A nanobody at the strand edge of a bacterial acylphosphatase

The starting design was a nanobody that lay along an exposed strand of a bacterial acylphosphatase and reached onto the adjoining helix. All structures and binding outcomes described here were computed, not measured.

Target sequence: MSEPKDAPARDAGDVLVTVHGRVQGVGFRESMIAAAMALGVSGWVRNRIEGSVEAVLRGTPQARQALLRWSQRGPAAARVERVEVRPASAQESELVRDGFRRLETR

Starting nanobody: EVQLQASGGGFVQPGGSLRLSCAASGAISSIYGMGWFRQAPGKEREFVSAITAGRVPIHYYADSVKGRFTISRDNSKNTVYLQMNSLRAEDTATYYCAWGTPDTGSGDYAYWGQGTQVTVSS

Here is the predicted structure of the unmutated complex.
């Protein structure tokens, strides 16, 4: 089994996560901030106007994976249908500060 | 033990669209997901997209295809699709589907299908 040419570099970078389902108005962002802080993940989270929750995750691959797994369930009131993951863009990564913070809805 | 059949490749002009299919048969396990990889002549195989198993799937995308490709799954047919829009010449490659355990931008894939050729040229 040969490895993809770009595989090693991709595990070091920020990821953009989009959570779809009944995920707004259910405390998702607040719970995600608490989970991120507990896991040592930096980044940000915001609602999107089309109804999804969007976040950038910065941290070790293990910490990012743990928060990603948490996002598959979210808080008790949420009903997550699917999660999408891609590398974060430079612009998205530039919004990361210390800790994990809420951004305005877009 | 598991056989994967990739199809849907072809010739298309830049800006066009294609939809690839990967159908699984044999000793299929619902705990595994599927991924798409591609290999152009003279280059190493690279990750394109993947989707995990389960009720709440995770959809992974390589940076090079974000916003243009969409992965989806039809569990009733044990089939995964890759909708490829806004195709560019650099998308020309043999596309392979694989079955295994996707994770963040990578995964562990035990079974591989035969490729389907995608050619994007004027």
């Amino acid at each position: 089994m040969s490895e993809p040419k770009d595989a090693p570099a991709r595990d070091a970078g920020d990821v953009l996560v989009t959570v779809h389902g009944r995920v707004q108005g259910v405390g998702f962002r607040e719970s995600m901030i608490a989970a991120a802080m507990a896991l040592g993940v930096s980044g940000w989270v915001r609602n999107r106007i089309e109804g999804s929750v969007e976040a950038v995750l910065r941290g070790t691959p293990q910490a990012r994976q743990a928060l990603l797994r948490w996002s598959q369930r979210g808080p008790a009131a949420a009903r997550v249908e699917r999660v999408e993951v891609r590398p974060a863009s430079a612009q998205e990564s530039e919004l990361v500060r210390d800790g994990f913070r809420r951004l305005e809805t877009r | 033990e598991v056989q994967l059949q990739a199809s849907g490749g072809g010739f298309v002009q830049p800006g066009g669209s294609l939809r690839l299919s990967c159908a699984a048969s044999g000793a299929i396990s619902s705990i595994y997901g599927m991924g798409w990889f591609r290999q152009a002549p003279g280059k190493e195989r690279e990750f394109v997209s993947a989707i995990t198993a389960g009720r709440v799937p995770i959809h992974y995308y390589a940076d090079s295809v974000k916003g243009r490709f969409t992965i989806s799954r039809d569990n009733s047919k044990n089939t995964v699709y890759l909708q490829m829009n806004s195709l560019r010449a650099e998308d020309t490659a043999t596309y392979y589907c694989a079955w295994g355990t996707p994770d963040t931008g990578s995964g562990d894939y035990a079974y591989w299908g035969q490729g389907t050729q995608v050619t994007v040229s004027s």

Residues are numbered sequentially along each chain, not by an antibody scheme. The nanobody's CDR2 and the framework after it paired with the target's strand through backbone hydrogen bonds, from Pro57 to target Val83, from His59 to Val83 and Val85, and from Tyr61 to Val85. Toward the helix, nanobody Val56 hydrogen-bonded through its backbone to target Gln72, and Ile58 rested on Leu68, Gln72 and Val83. Farther along, nanobody Tyr60, Asp63 and Lys66 touched target Val85, Pro87 and Arg86, respectively.

The first step, P57K with Y109L, was predicted to impair binding severely. Pro57 had lain against target Arg82, while Tyr109 in CDR3 had no steady target contact. The variant could not be placed reliably on the target. Lysine may have been repelled by Arg82 or loosened a backbone that proline held rigid, but either substitution could have been responsible.

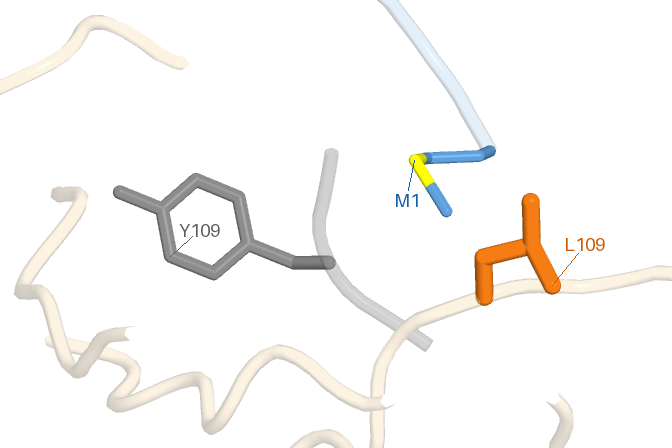
Y109L near target Met1, with the variant overlaid on the earlier pose and, as in all close-ups, the old side chain gray, the new one orange and target residues blue. Dashes in these pictures mark polar contacts in a single prediction; a bond that most other predictions lack is treated as absent in the text.

Combining G33A with P57V gave a large predicted loss, again without a dependable pose. Valine added no charge, so repulsion could not explain both results at position 57. Removal of the proline ring was a shared feature, although a methyl group at position 33, which had made no steady target contact, might also have disturbed CDR1.

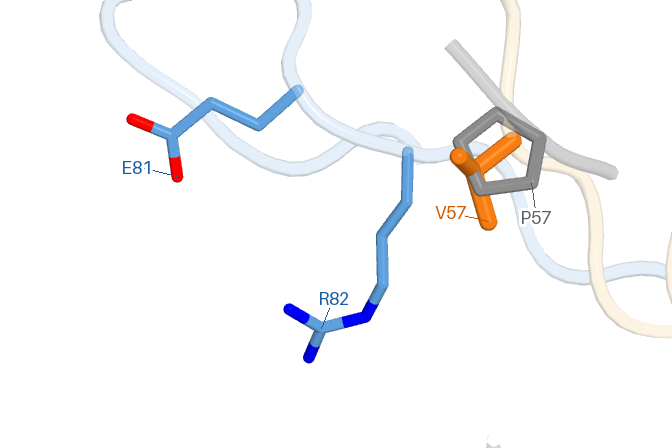
P57V beside target Glu81 and Arg82, overlaid on the earlier pose.

V56F and P57I together were predicted to weaken binding greatly. Val56 had fitted among target Gln72, Val80 and Arg82, just ahead of the strand pairing made by Pro57. No clear binding mode remained, perhaps because two enlarged side chains crowded the start of that pairing.

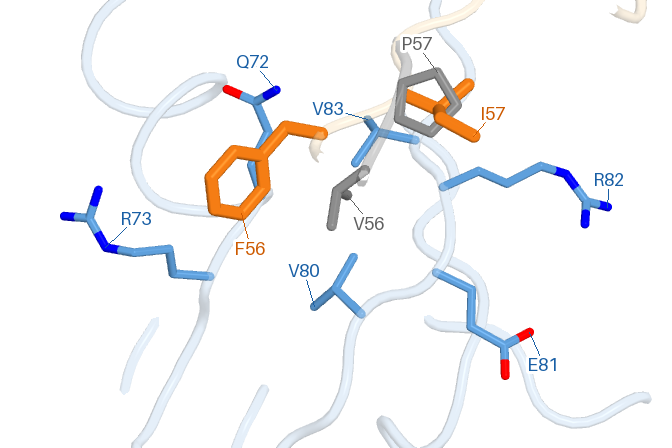
V56F and P57I near target Gln72, Val80, Arg82 and Val83, overlaid on the earlier pose.

The single substitution I58F brought a large predicted loss. Ile58 had bridged the target's helix and strand, and with phenylalanine the complex had no well-defined pose. Both side chains are hydrophobic, which suggested that the space among target Leu68, Gln72 and Val83 discriminated by size and shape.

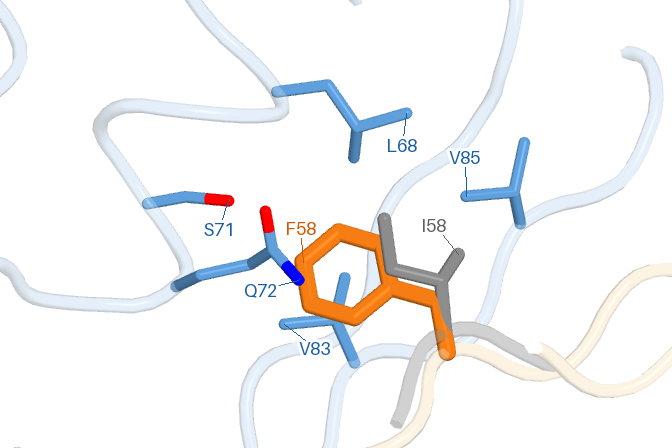
I58F among target Leu68, Gln72 and Val83, overlaid on the earlier pose.

Predicted binding also fell steeply with V56M and I58L, and the pose was again uncertain. Valine and isoleucine branch at the beta carbon and favor an extended backbone. Replacing both may have weakened that preference or spoiled their fit around target Gln72.

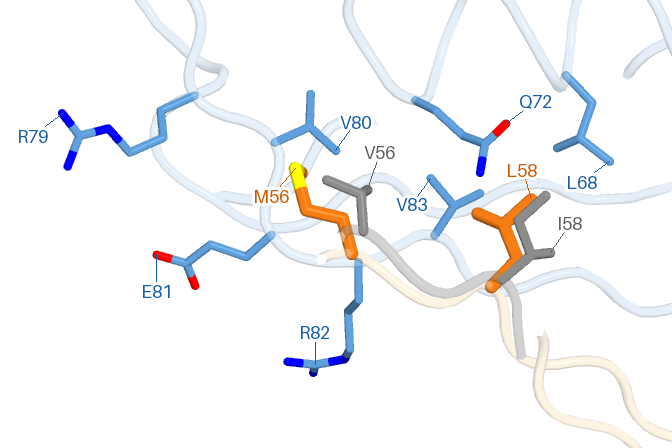
V56M and I58L near target Leu68, Gln72, Val80 and Val83, overlaid on the earlier pose.

The next step, H59E with S106P, was predicted to impair binding. His59 had lain across target Arg82 and Glu84. Glutamate kept the backbone bonds and formed a salt bridge to Arg82, but also brought a negative charge close to Glu84, which may have offset the attraction. Pro106 only grazed target Pro4, though it could have altered the shape of CDR3.

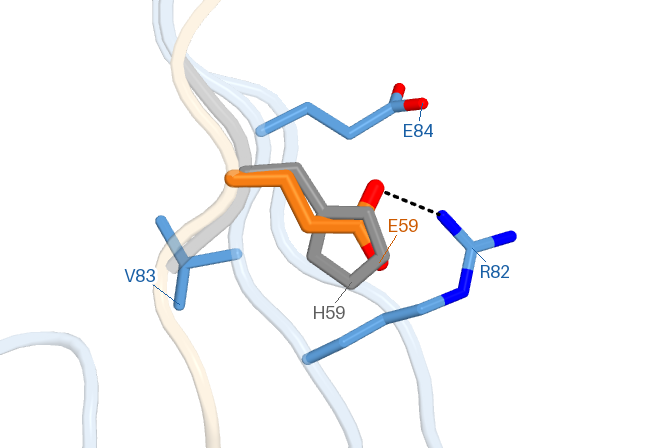
H59E beside target Arg82, Val83 and Glu84.

V56I with D108R produced a large predicted loss and no trustworthy pose. Isoleucine added just one carbon to the valine that had met target Gln72 and Val80. Asp108 had no steady target contact, but reversing its charge may have unsettled CDR3 or opposed the target's arginines. The starting nanobody remained the working design.

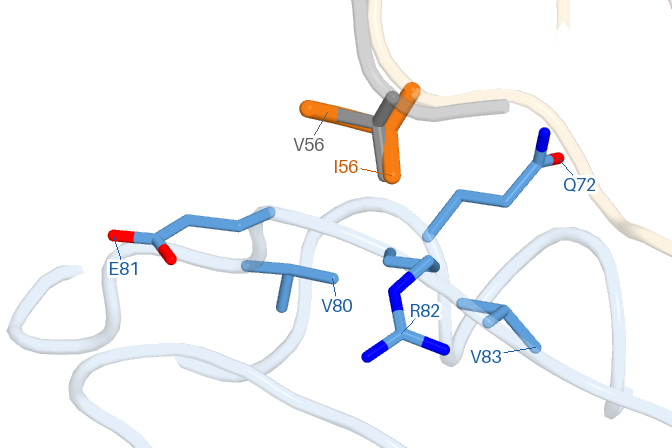
V56I near target Gln72, Val80 and Arg82.

H59Y with S106T was predicted to improve binding. Tyr59 kept the histidine's contacts with target Arg82 and Glu84 and its backbone bonds, while Thr106 brushed target Pro8, Ala9 and Arg10. The pose shifted, and Pro57 left Arg82. Nanobody Phe47 now met target Arg10, and Asp103 made a backbone hydrogen bond to Arg10 and leaned on Gln65. This broader footing may have explained the gain, which could not be assigned to either substitution. Both entered the working design.

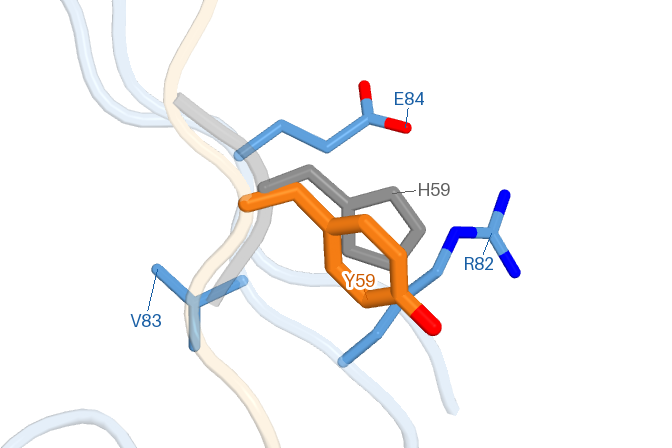
H59Y beside target Arg82, Val83 and Glu84.

T104I, made alone, gave a predicted gain and was kept. In CDR3, Thr104 had touched target Val15 and hydrogen-bonded through its backbone to Gln65. Isoleucine preserved both interactions and added contacts with Arg64, Gln65 and Leu68 on the helix. Arginine and glutamine have nonpolar stems beneath their polar tips, and together with the leucine these probably offered a surface better suited to hydrocarbon than to a hydroxyl group.

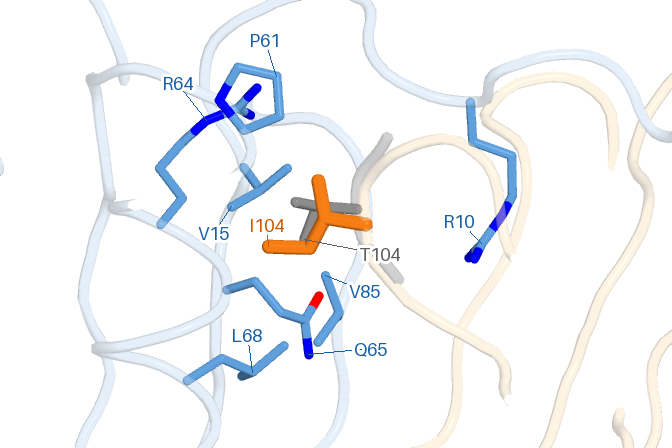
T104I among target Val15, Arg64, Gln65 and Leu68.

I104K with G105Q was predicted to impair binding sharply. The pose moved, Lys104 held none of the isoleucine's contacts steadily, and Gln105 merely skimmed target Ala7, where glycine had skimmed Asp11. A positive charge was plausibly unwelcome in a nonpolar site beside target Arg64, although the loss of glycine's flexibility may have contributed.

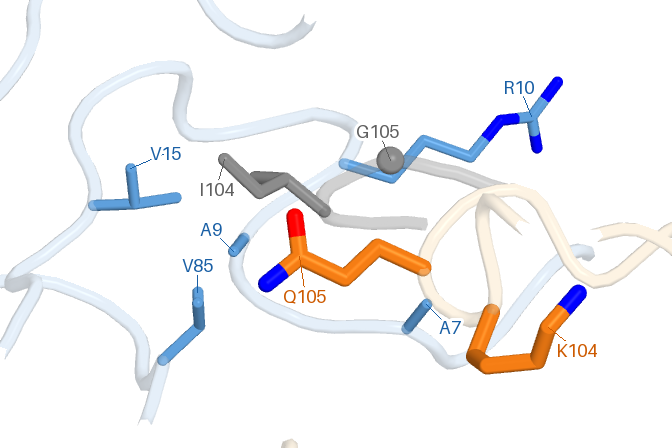
I104K and G105Q near target Ala7, Arg10 and Val15, with the previous nanobody overlaid on the new pose.

On its own, G105W led to a predicted loss. Tryptophan settled against target Ala12, and in the shifted pose nanobody Trp112 reached target Pro4. However, Ile104 lost target Val15, and Asp63 lost target Pro87. The bulky ring seemed to gain contacts with the target's N-terminal stretch at the expense of the established fit.

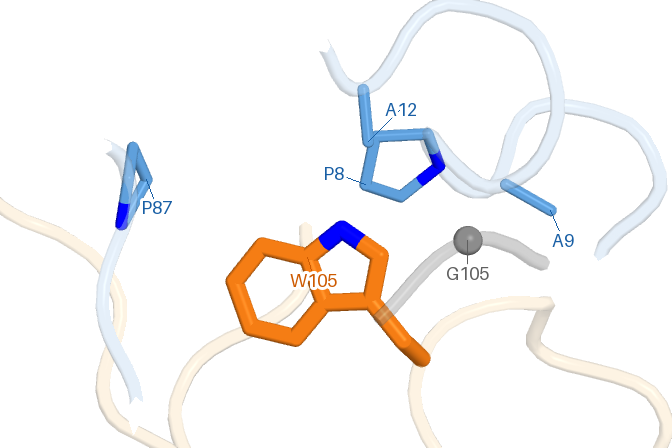
G105W near target Pro8, Ala9, Ala12 and Pro87, with the previous nanobody overlaid on the new pose.

Y109H resulted in a large predicted loss. Neither side chain touched the target steadily, yet the pose changed and Ile104 separated from target Val15. Direct contacts did not explain the size of the effect. Tyr109 may have supported the conformation of CDR3, in which case Y109L could also have contributed to the loss in the first step.

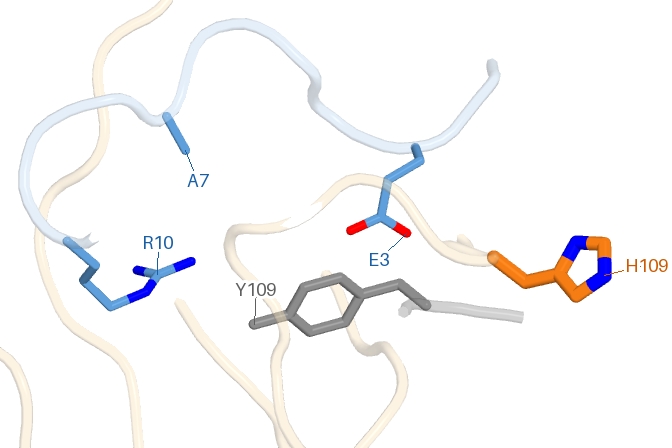
Y109H with target Glu3, Ala7 and Arg10.

The reversion Y59H, paired with P102R, was predicted to weaken binding. Histidine made the same contacts as tyrosine, and position 102 had no steady target contact before or after. As the pose shifted, nanobody Phe47 picked up target Pro8 and Ile104 lost Val15. Removing a proline may have relaxed CDR3, so the step did not establish that tyrosine was preferable at 59.

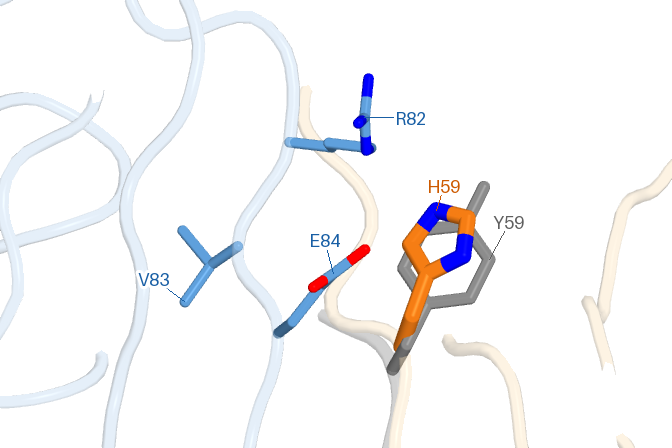
Y59H beside target Arg82, Val83 and Glu84.

Y32A and A53R together yielded a predicted gain and joined the working design. Neither the CDR1 position nor the CDR2 position contacted the target steadily, before or after substitution. The interface offered no explanation, and an indirect effect on the loops was only a possibility.

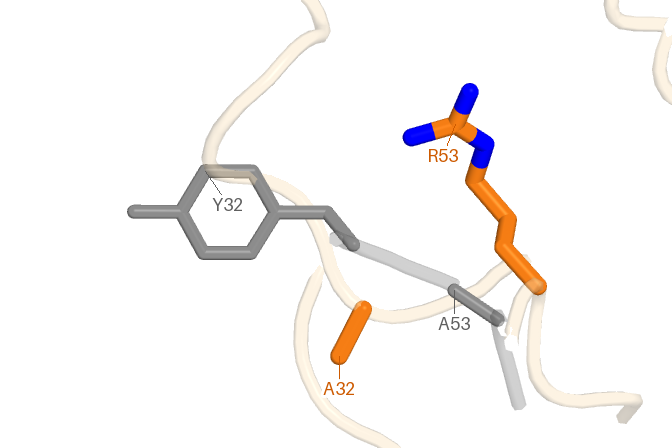
Y32A and A53R, with no target residue close enough to be drawn.

Y59L with I104V was predicted to improve binding, and both were retained. Leu59 gave up the contact with target Arg82 but kept Glu84 and the backbone bonds, so an aromatic ring was not required there. Val104 exchanged target Val15 for Pro61 while holding Arg64, Gln65 and Leu68. Nanobody Tyr60 gained a hydrogen bond to target Gln65 and lost contact with Leu68, and Val56 lost Arg82. The smaller pair may have let the nanobody sit more comfortably against the helix, though their separate contributions were unresolved.

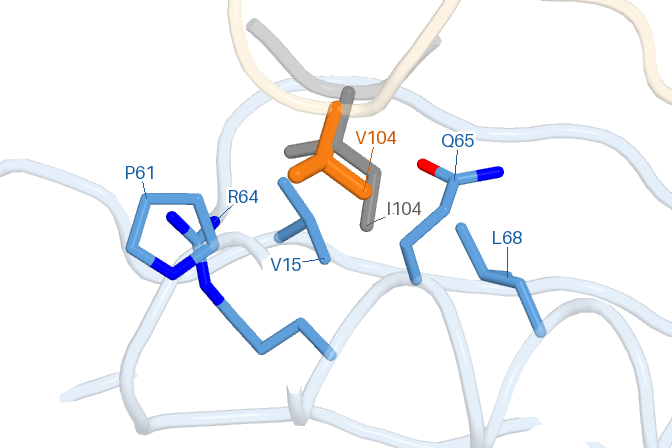
I104V among target Val15, Pro61, Arg64, Gln65 and Leu68.

A large predicted loss followed P57Y with V104S. Pro57 was by then back against target Arg82, and tyrosine maintained both that contact and the backbone bond to Val83. Serine, in contrast, only brushed target Val15 and Gln65. The pose moved, and Tyr60 lost its hydrogen bond to Gln65. The contacts pointed to serine being too small and polar for the helix site, without excluding a cost from replacing proline.

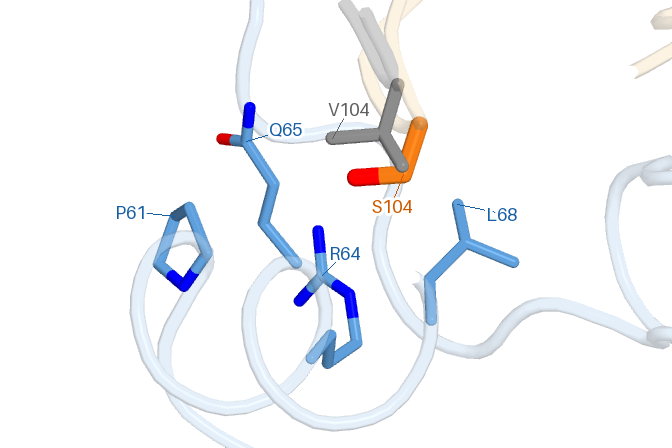
V104S near target Pro61, Arg64, Gln65 and Leu68.

I58L with L59F was predicted to impair binding substantially. Leu58 added target Leu68 to the Gln72 and Val83 contacts that isoleucine made at this stage, and Phe59 regained Arg82. In the altered pose, Val56 also recovered Arg82, but Tyr60 and Asp103 lost their interactions with target Gln65, and Val104 slid from Pro61 to Val15. The new contacts apparently did not compensate for a poorer seat on the helix. Since position 59 had accepted rings before, leucine at 58 was the likelier, though unproven, cause.

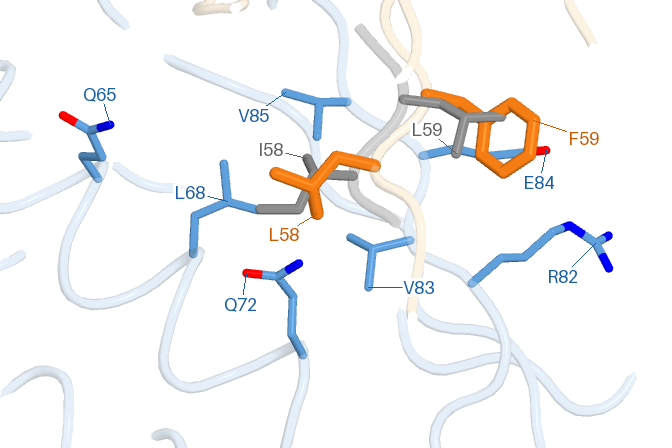
I58L and L59F near target Leu68, Gln72, Arg82, Val83 and Glu84.

D103I with V104T caused a large predicted loss. Ile103 scarcely reached target Gln65, against which the aspartate had rested, and Thr104 gave up the helix contacts for a faint touch on Val15. The pose shifted, separating Ile58 from target Val83 and breaking the bond from Tyr60 to Gln65. Threonine resembles valine in shape, so its polarity may have mattered, in line with the predicted gain from T104I. Still, threonine had held the backbone bond to Gln65 in an earlier design, and D103I may have shared responsibility.

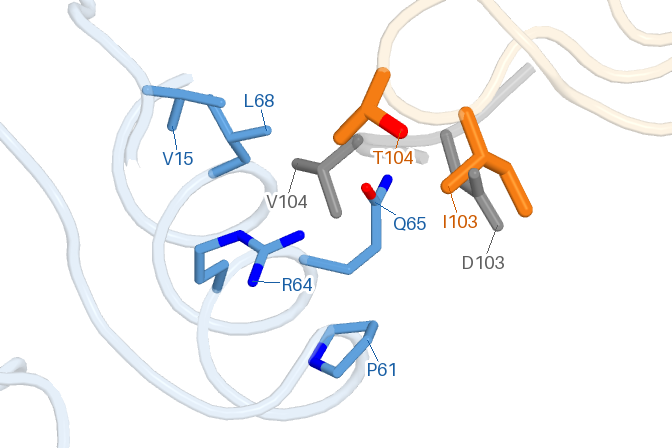
D103I and V104T near target Val15, Pro61, Arg64, Gln65 and Leu68.

The best design overall was the one produced by Y59L and I104V. Relative to the start it carried Y32A, A53R, H59L, T104V and S106T, and it showed a large predicted gain in binding with a confidently modelled interface.

Final nanobody: EVQLQASGGGFVQPGGSLRLSCAASGAISSIAGMGWFRQAPGKEREFVSAITRGRVPILYYADSVKGRFTISRDNSKNTVYLQMNSLRAEDTATYYCAWGTPDVGTGDYAYWGQGTQVTVSS

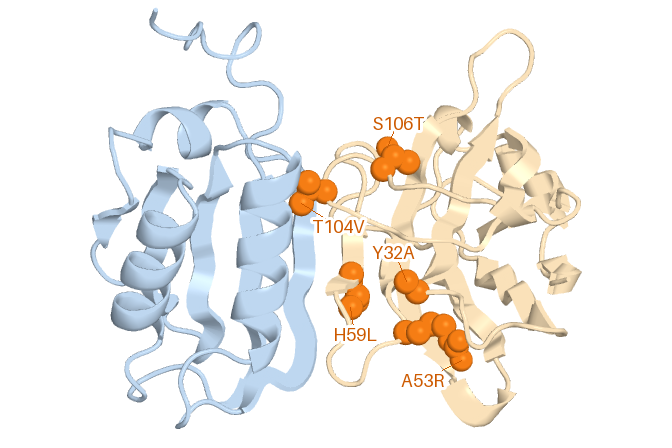
The final complex, with the target pale blue, the nanobody pale orange and the side chains that differ from the start as orange spheres.

For this target, the predictions favored a binder that paired its backbone with target Val83 and Val85 through positions 57, 59 and 61, while also gripping the helix. At the start of that pairing they favored Val56, Pro57 and Ile58, a compact set lying against target Gln72, Val80, Arg82 and Val83. Every variant that altered these three was predicted to bind much more weakly, although only I58F was tested alone. Position 59 was more tolerant, with the uncharged leucine and tyrosine both appearing in predicted gains. On the helix, the predictions favored a branched hydrophobic residue, valine or isoleucine, at 104 against target Arg64, Gln65 and Leu68, with Tyr60 and Asp103 also engaging Gln65. They argued against polar or charged side chains at 104, an aromatic ring at 58, bulk at 105 and, less certainly, a negative charge at 59 beside target Glu84. They also favored keeping Tyr109, even though it made no steady contact with the target.